# Fitting a minibinder to a PBP domain-containing protein

The target, a PBP domain-containing protein from Halomonadaceae, offers a site where positively charged side chains surround small hydrophobic groups and a tyrosine ring. A binder must cover the nonpolar surface without leaving nearby charges stranded, away from water and without a partner. The structures and binding effects described here are a prediction model's best guesses, and none has been measured.

Target sequence: MLFCIHAYAENSTSPHDLVLIANPDSRTPMSISRETARAIFAMRQRSLDDSGAAIEVFVLPDASPVHSRFAKQVLGIYPSQLRLAWDRGVYSGTGQAPNQVTNQAQMLDRIANTTNGVGYVEREWVDERVRAIPLR

Starting minibinder, 94 residues: DEEELRRLIRRLFRLIRRYLNNNGPSREEILKVVERVEEAVERIMENSSDPEELEELDQIRFNLEQLRDMLENEDDDDEFFIEFFFDFFLEDEQ

Backbone model:
């Protein structure tokens, strides 16, 4: 078995790394800050520009290990804290819960069919139906 | 123990609020308190076998790591994170 420097450099990212995704036709910027990503997924930022077009946020179930990794590694938020933010908005009438999907295949399908949809999948799931959004 | 942990977290919260309002203290002073909170968390975790307590402490440790990163990088000031971090402990006081 031969290991080479080229292979190590190309393996700087894992197929299991979580990636933010959006509809290819969306007005979502080419990149966003971690702070902006937190605000979007906590349902505190409802649009990306002055047009008022709402962002449609999609999440996996709270029990999903992929969801837990996304919250911790990408957003820097413990999953229970994210749920608390949603519940507070719903109870107070000031916000909404995000749309829930059951698995990564459904996530891709919903994002591909929702112009202002934003979600996440593991890198190996990304295909041409969605656009990856890097954090800056 | 647990009471000392709560006291240190309240102190940490007050220092961070002053820092964000440009009313002292220094980042170094805050980081020293973070270290004391981390030590208290670790001590409790070492003596615990309760899965719920360990998960709660893991959440605190995770949030302290994010706070440390914010303070050391200077360009990642996220009030959303600060709200999340302290809600856990300030909620108990009503």
């Amino acid at each position: 078995m031969l290991f080479c420097i080229h292979a190590y450099a190309e393996n700087s990212t894992s197929p299991h790394d979580l990636v933010l995704i959006a509809n290819p036709d969306s007005r979502t910027p080419m990149s966003i800050s971690r702070e902006t990503a937190r605000a979007i997924f906590a349902m505190r930022q409802r649009s990306l520009d002055d047009s008022g077009a709402a962002i449609e946020v999609f999440v996996l179930p709270d029990a999903s290990p992929v969801h837990s990794r996304f919250a911790k590694q990408v957003l820097g938020i413990y999953p229970s804290q994210l749920r608390l933010a949603w519940d507070r908005g719903v109870y107070s009438g000031t916000g909404q819960a995000p749309n829930q999907v059951t698995n990564q295949a459904q996530m891709l399908d919903r994002i591909a069919n929702t112009t202002n949809g934003v979600g996440y999948v593991e890198r190996e799931w990304v295909d041409e139906r969605v656009r990856a959004i890097p954090l800056r | 123990d647990e009471e000392e942990l709560r006291r240190l977290i309240r102190r940490l919260f007050r220092l961070i609020r002053r820092y964000l309002n440009n009313n002292g203290p220094s980042r170094e002073e805050i980081l020293k308190v973070v270290e004391r909170v981390e030590e208290a968390v670790e001590r409790i975790m070492e003596n615990s076998s309760d899965p719920e307590e360990l998960e709660e402490l893991d959440q605190i440790r995770f949030n302290l790591e994010q706070l440390r990163d914010m303070l050391e990088n200077e360009d990642d000031d996220d009030e959303f994170f600060i709200e999340f971090f302290f809600d856990f402990f300030l909620e108990d006081e009503q």

The binder's helix 3 lies against target Lys72 and the stretch from Gly76 to Gln81. Helix 4 and the preceding loop reach target Arg38, Arg44 and Arg88. Every mutation is in the binder, and each variant is built from and compared with the working design, the best so far.

## Helix 4 and its neighbours

Phe80Tyr + Phe81Leu changes one ring that rests on target Arg38, Ala39, Ala42 and Arg44, and another that grazes target Arg38 and Gly76. Following these mutations, the binder is predicted to bind more weakly. It cannot be placed reliably, so its contacts are unknown, but the added hydroxyl may be awkward to bury near the alanines.

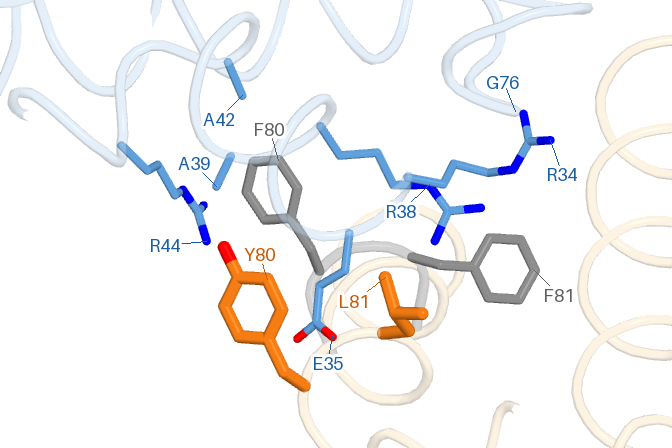
Phe80Tyr + Phe81Leu on the earlier pose, with old side chains gray, new ones orange and target residues, including Arg38 and Arg44, blue. Only one of the repeated predictions is pictured each time, with dashes for its possible hydrogen bonds; the text counts only contacts that most of the models share.

Glu55Leu + Phe84Asn + Asp87Asn + Glu91Asp alters a hydrogen-bond partner of target Tyr78, a ring against target Ile77, Gln81 and Ala85, and both acids paired with target Arg88. Once these are introduced, the design is expected to be a weaker binder. Its position becomes uncertain, perhaps because hydrophobic cover and charge pairing are reduced together.

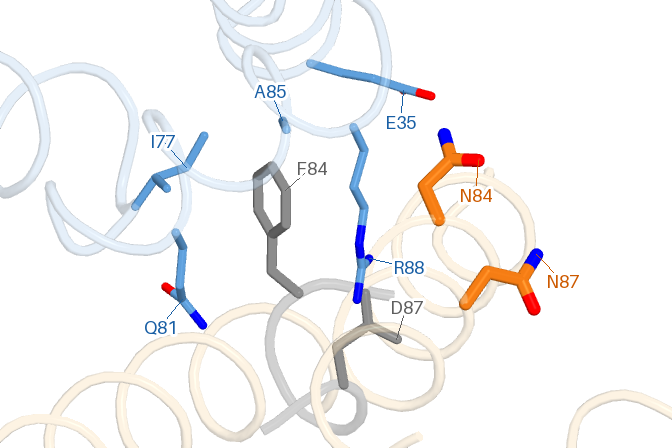
Phe84Asn and Asp87Asn on the earlier pose, near target Ile77, Gln81 and Arg88.

Phe81Gln + Phe85Ile replaces rings that only brush the target, the first at Arg38 and Gly76, the second at Gln81. The modelled interaction gains greatly in strength, and this variant becomes the working design. The binder's new Gln81 lies against target Arg38 and hydrogen-bonds to it, while Ile85 makes no lasting contact. Binder Asp58 also settles against target Tyr78, and binder Phe80 leaves target Ala42. An amide probably suits the arginine better than a loosely placed ring, though either mutation could contribute.

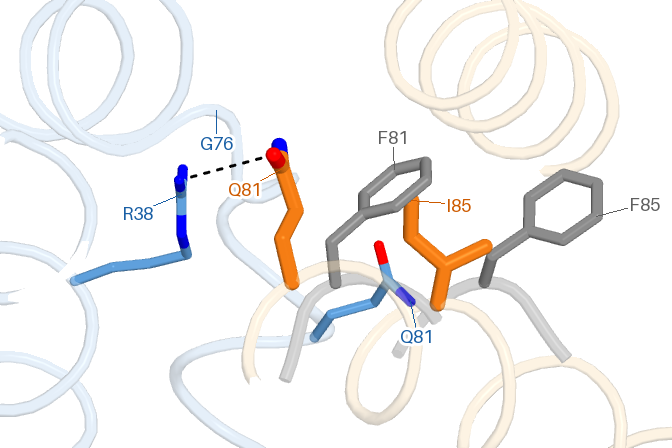
Phe81Gln + Phe85Ile with target Arg38, Gly76 and Gln81.

Asp58Tyr + Phe80Tyr replaces an acid that bonds to target Lys72 and Tyr78, and a ring that now just skims target Arg44. The pair leaves the predicted hold far looser. No dependable pose emerges, but tyrosine cannot keep the salt bridge to the lysine, a plausible cost.

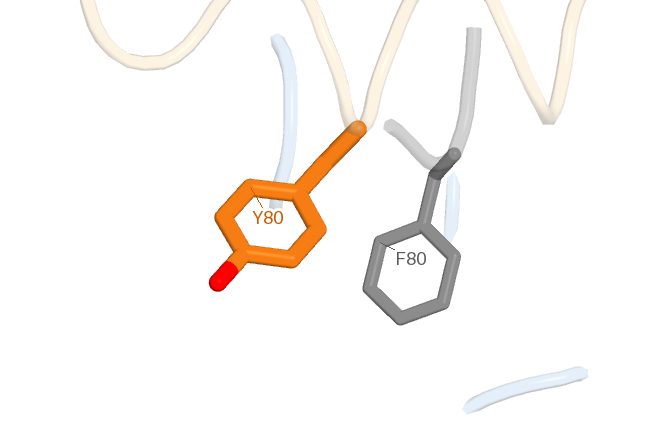
Phe80Tyr on the earlier pose, with no target residue close enough to draw.

Phe84Tyr + Glu91Asp adds a hydroxyl to the ring on target Ile77, Gln81 and Ala85, and shortens an acid reaching target Arg88. The computed verdict is a large loss. Placement is unresolved; a buried hydroxyl at position 84 is one possible cause.

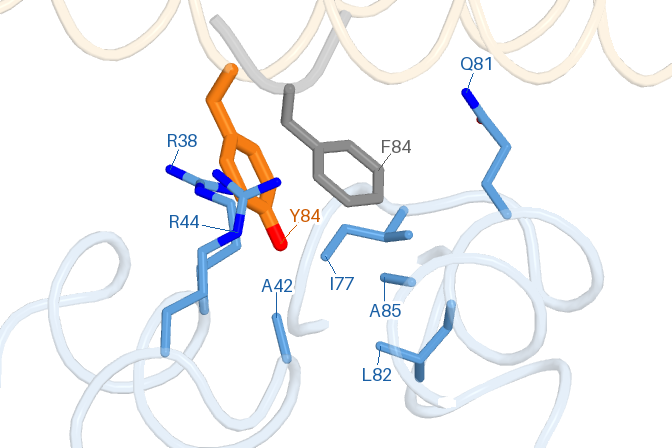
Phe84Tyr on the earlier pose, near target Ile77, Gln81 and Ala85.

## Helix 3 and the target's Tyr78 loop

Asp58Tyr + Phe62Asn + Asn63Leu + Asp76Glu again removes the acid at target Lys72 and Tyr78. Binder Phe62 spans target Lys72, Gly76, Ile77 and Tyr78, binder Asn63 hydrogen-bonds to target Gln81, and binder Asp76 has no regular partner. Following these changes, predicted binding is much weaker. The binder finds no clear seat, likely because both packing and polar bonds are stripped away.

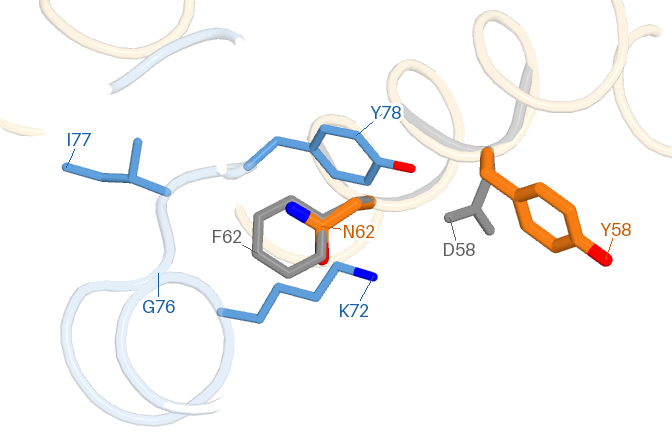
Phe62Asn and Asp58Tyr on the earlier pose, with target Lys72, Gly76, Ile77 and Tyr78.

Asp58Phe + Phe62Trp enlarges two side chains that meet target Lys72 and Tyr78. With both in place, the design is modelled as a far weaker binder. Its pose is unreliable, and crowding or the missing charge could be responsible.

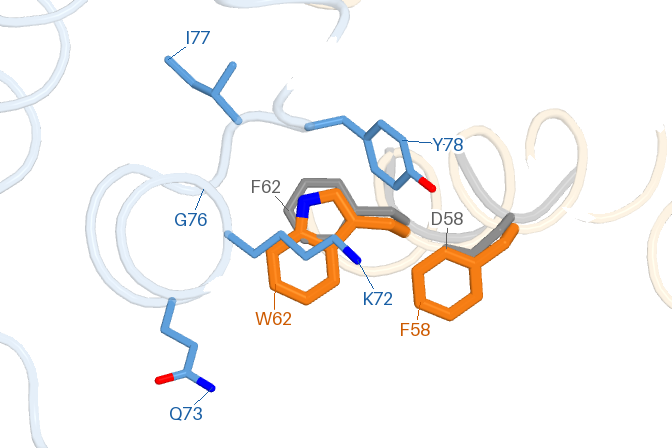
Asp58Phe + Phe62Trp on the earlier pose, near target Lys72, Ile77 and Tyr78.

## Both helices around target Gln81

Gln59Glu + Asn63Thr + Phe80Leu + Phe84Ile spans both helices. Binder Gln59 touches target Tyr78, Ser80 and Gln81, and binder Asn63 bonds to that same glutamine. The ring at 80 skims target Arg44, while that at 84 covers target Ile77, Gln81 and Ala85. The predicted interaction gains strength, and all four mutations are carried forward.

Binder Glu59 and Thr63 keep the hydrogen bonds to target Ser80 and Gln81, respectively. Leu80 nestles against target Arg38, Ala39 and Arg44, and Ile84 still covers target Ile77 and Gln81. Branched side chains may fit more easily, and an extra acid may suit this basic site, but their shares cannot be separated.

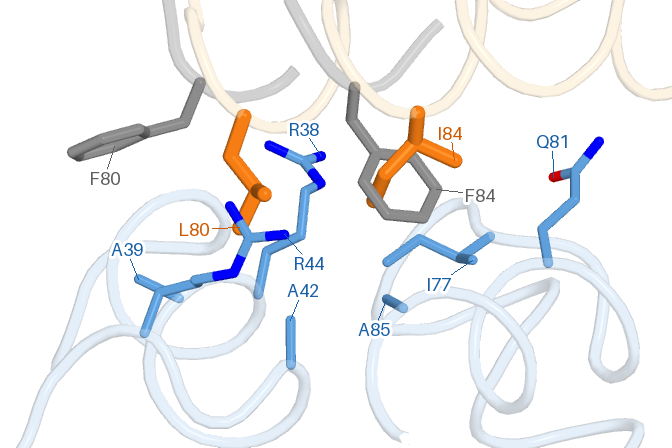
Phe84Ile and Phe80Leu with target Arg38, Ala39, Arg44, Ile77 and Gln81.

Phe62Tyr + Asp76Lys + Ile84Thr + Phe88Val alters the ring on the target's Tyr78 loop, a loop acid without steady contacts, and two hydrophobic groups on target Gln81. This leaves the expected hold much looser. No trustworthy arrangement is found; new hydroxyls at two packing positions may be to blame.

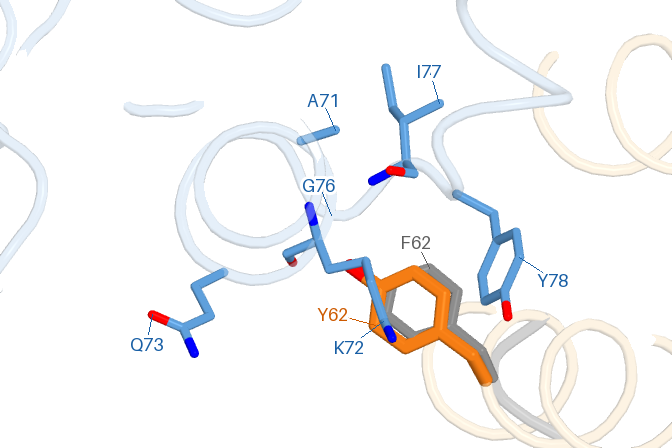
Phe62Tyr on the earlier pose, near target Lys72, Gly76, Ile77 and Tyr78.

Glu56Gln + Phe88Gly changes an acid with no stable target partner and deletes the ring resting on target Gln81. The prediction is a large loss. Gly88 merely grazes target Leu84, and binder Asp58 loses its salt bridge to target Lys72. New contacts, from binder Gln81 to target Glu35 and binder Ile84 to target Arg38, do not compensate. Glycine is the likelier culprit, since it removes packing and tends to destabilize helices.

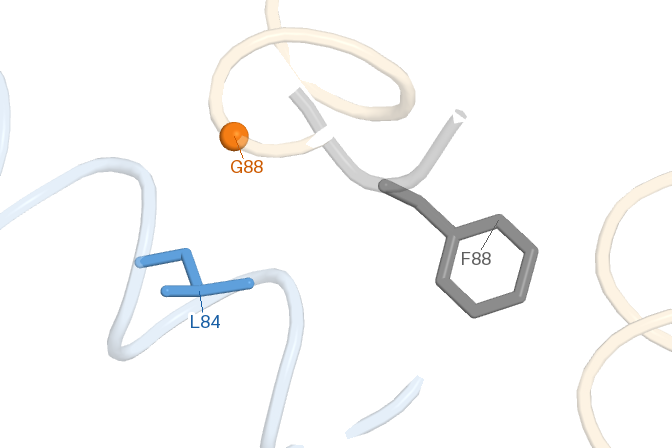
Phe88Gly beside target Leu84, with the old binder laid onto the new pose.

## Polar contacts from target Ser80 to Arg44

Glu59Lys + Glu83Asp reverses the charge beside target Tyr78 and Ser80 and shortens the acid paired with target Arg44. Following this pair, the binder is computed to bind far more weakly. Its contacts cannot be read, but the basic site may repel lysine, and aspartate may fall short of the arginine.

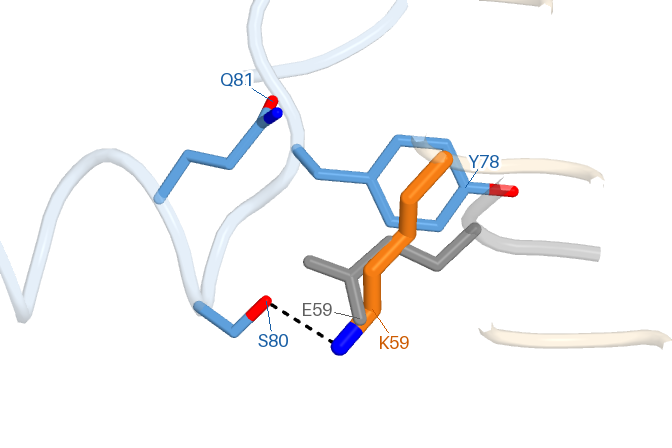
Glu59Lys with target Tyr78, Ser80 and Gln81.

Glu59Trp + Asp78Tyr replaces the partner of target Ser80 and a loop acid that pairs with target Arg38 while sitting near like-charged target Glu35. Once both are introduced, the design becomes a much weaker binder in the model. It has no settled pose, and trading two acids for bulky rings probably sacrifices useful polar bonds.

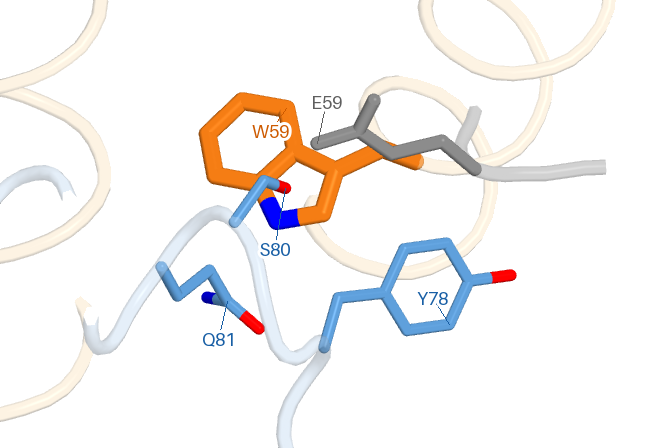
Glu59Trp with target Tyr78, Ser80 and Gln81.

Thr63Leu + Gln66Leu + Gln81Ser + Glu83Tyr changes the partners of target Gln81, Gly76, Arg38 and Arg44, respectively; binder Gln81 also bonds to the backbone of target Gly76. The modelled interaction loses much of its strength. The geometry is uncertain, plausibly because several orienting bonds disappear at once.

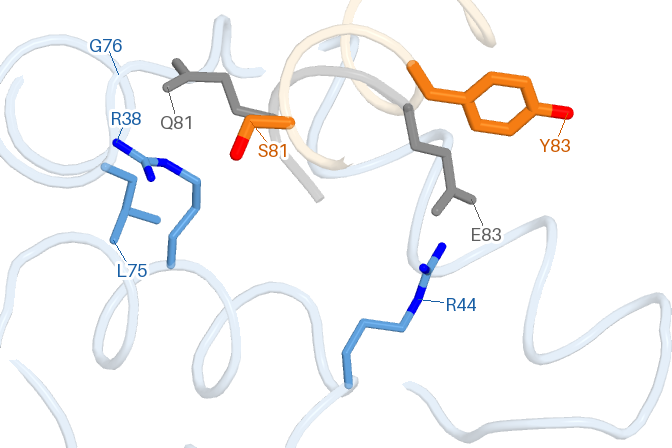
Gln81Ser and Glu83Tyr on the earlier pose, with target Arg38, Arg44, Leu75 and Gly76.

## The periphery and target Arg88

Tyr19Phe + Leu90Glu alters residues in helices 1 and 4 that have no persistent target contact. The pair leaves the predicted hold tighter and joins the working design. Neither new side chain engages the target, although binder Glu91 regains a salt bridge to target Arg88. The contacts do not clearly explain the gain; added negative charge may help from a distance.

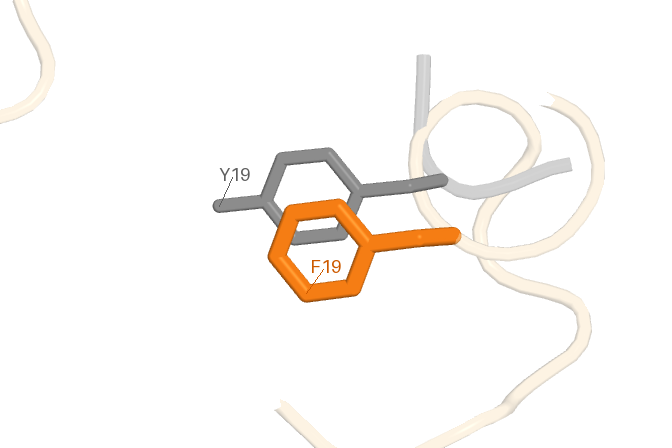
Tyr19Phe, with no target residue close enough to draw.

Glu35Arg + Glu91His changes a helix 2 acid without a target partner and the acid bridging to target Arg88. The computed result is essentially no change, so the working design stays. Neither new residue makes a steady contact, suggesting that this salt bridge is dispensable.

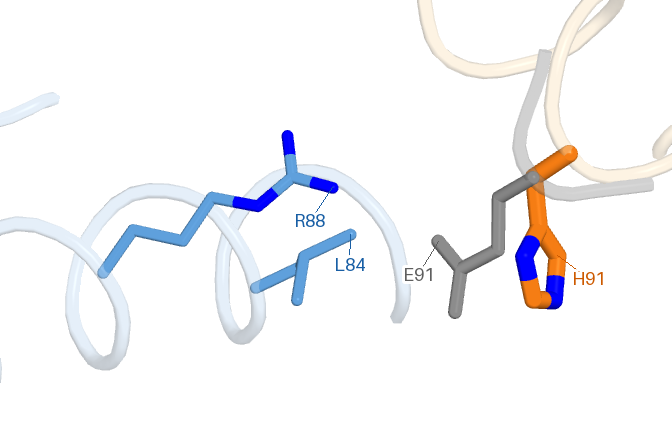
Glu91His with target Leu84 and Arg88.

## The hydrophobic face

Glu55Lys + Phe62Arg + Leu80Glu + Phe88Met changes two contacts with target Tyr78, the leucine on target Arg38 and Arg44, and the ring on target Gln81. Following these mutations, expected binding is far weaker. The binder cannot be positioned with confidence, and charges at the packing positions 62 and 80 are a likely burden.

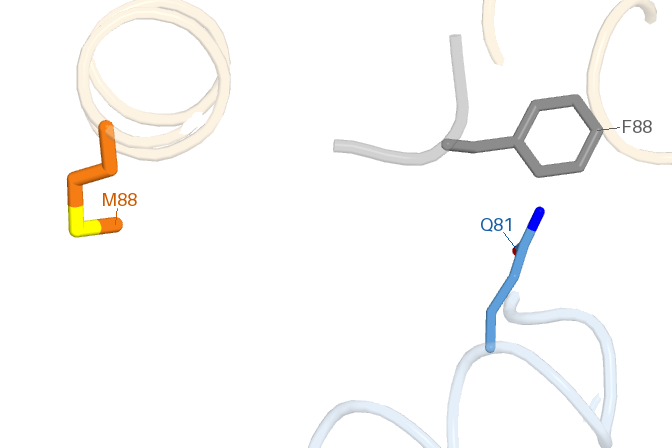
Phe88Met on the earlier pose, beside target Gln81.

## The whole interface

The best design carries Tyr19Phe + Gln59Glu + Asn63Thr + Phe80Leu + Phe81Gln + Phe84Ile + Phe85Ile + Leu90Glu. It is predicted to bind far more strongly than the start, with a confidently modelled interface.

Final sequence: DEEELRRLIRRLFRLIRRFLNNNGPSREEILKVVERVEEAVERIMENSSDPEELEELDEIRFTLEQLRDMLENEDDDDELQIEIIFDFFEEDEQ

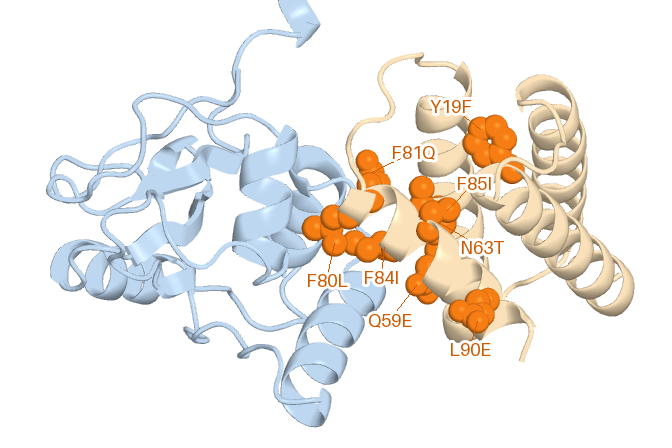
The final complex, with the target pale blue, the binder pale orange and side chains that differ from the start as orange spheres.

The predictions favor a hydrophobic set of binder residues: Phe62 on the target's Tyr78 loop, Leu80 against target Arg38 and Arg44, and Ile84 and Phe88 around target Gln81. They also favor neutral hydrogen-bonding groups, with binder Thr63 at target Gln81 and binder Gln81 between target Arg38 and Gly76. Binder acids complete the fit: Glu55 at target Tyr78, Glu59 at target Ser80, and Asp58, Asp78, Glu83 and Asp87 opposite target Lys72, Arg38, Arg44 and Arg88, respectively. Binder Glu91 appears optional.

They disfavor replacing binder Phe62, placing rings at 58 or 59, adding polar groups at 80 or 84, shrinking Phe88, or turning the acids beside target Tyr78 into lysines. Because every variant combines mutations, each single-position preference remains an inference.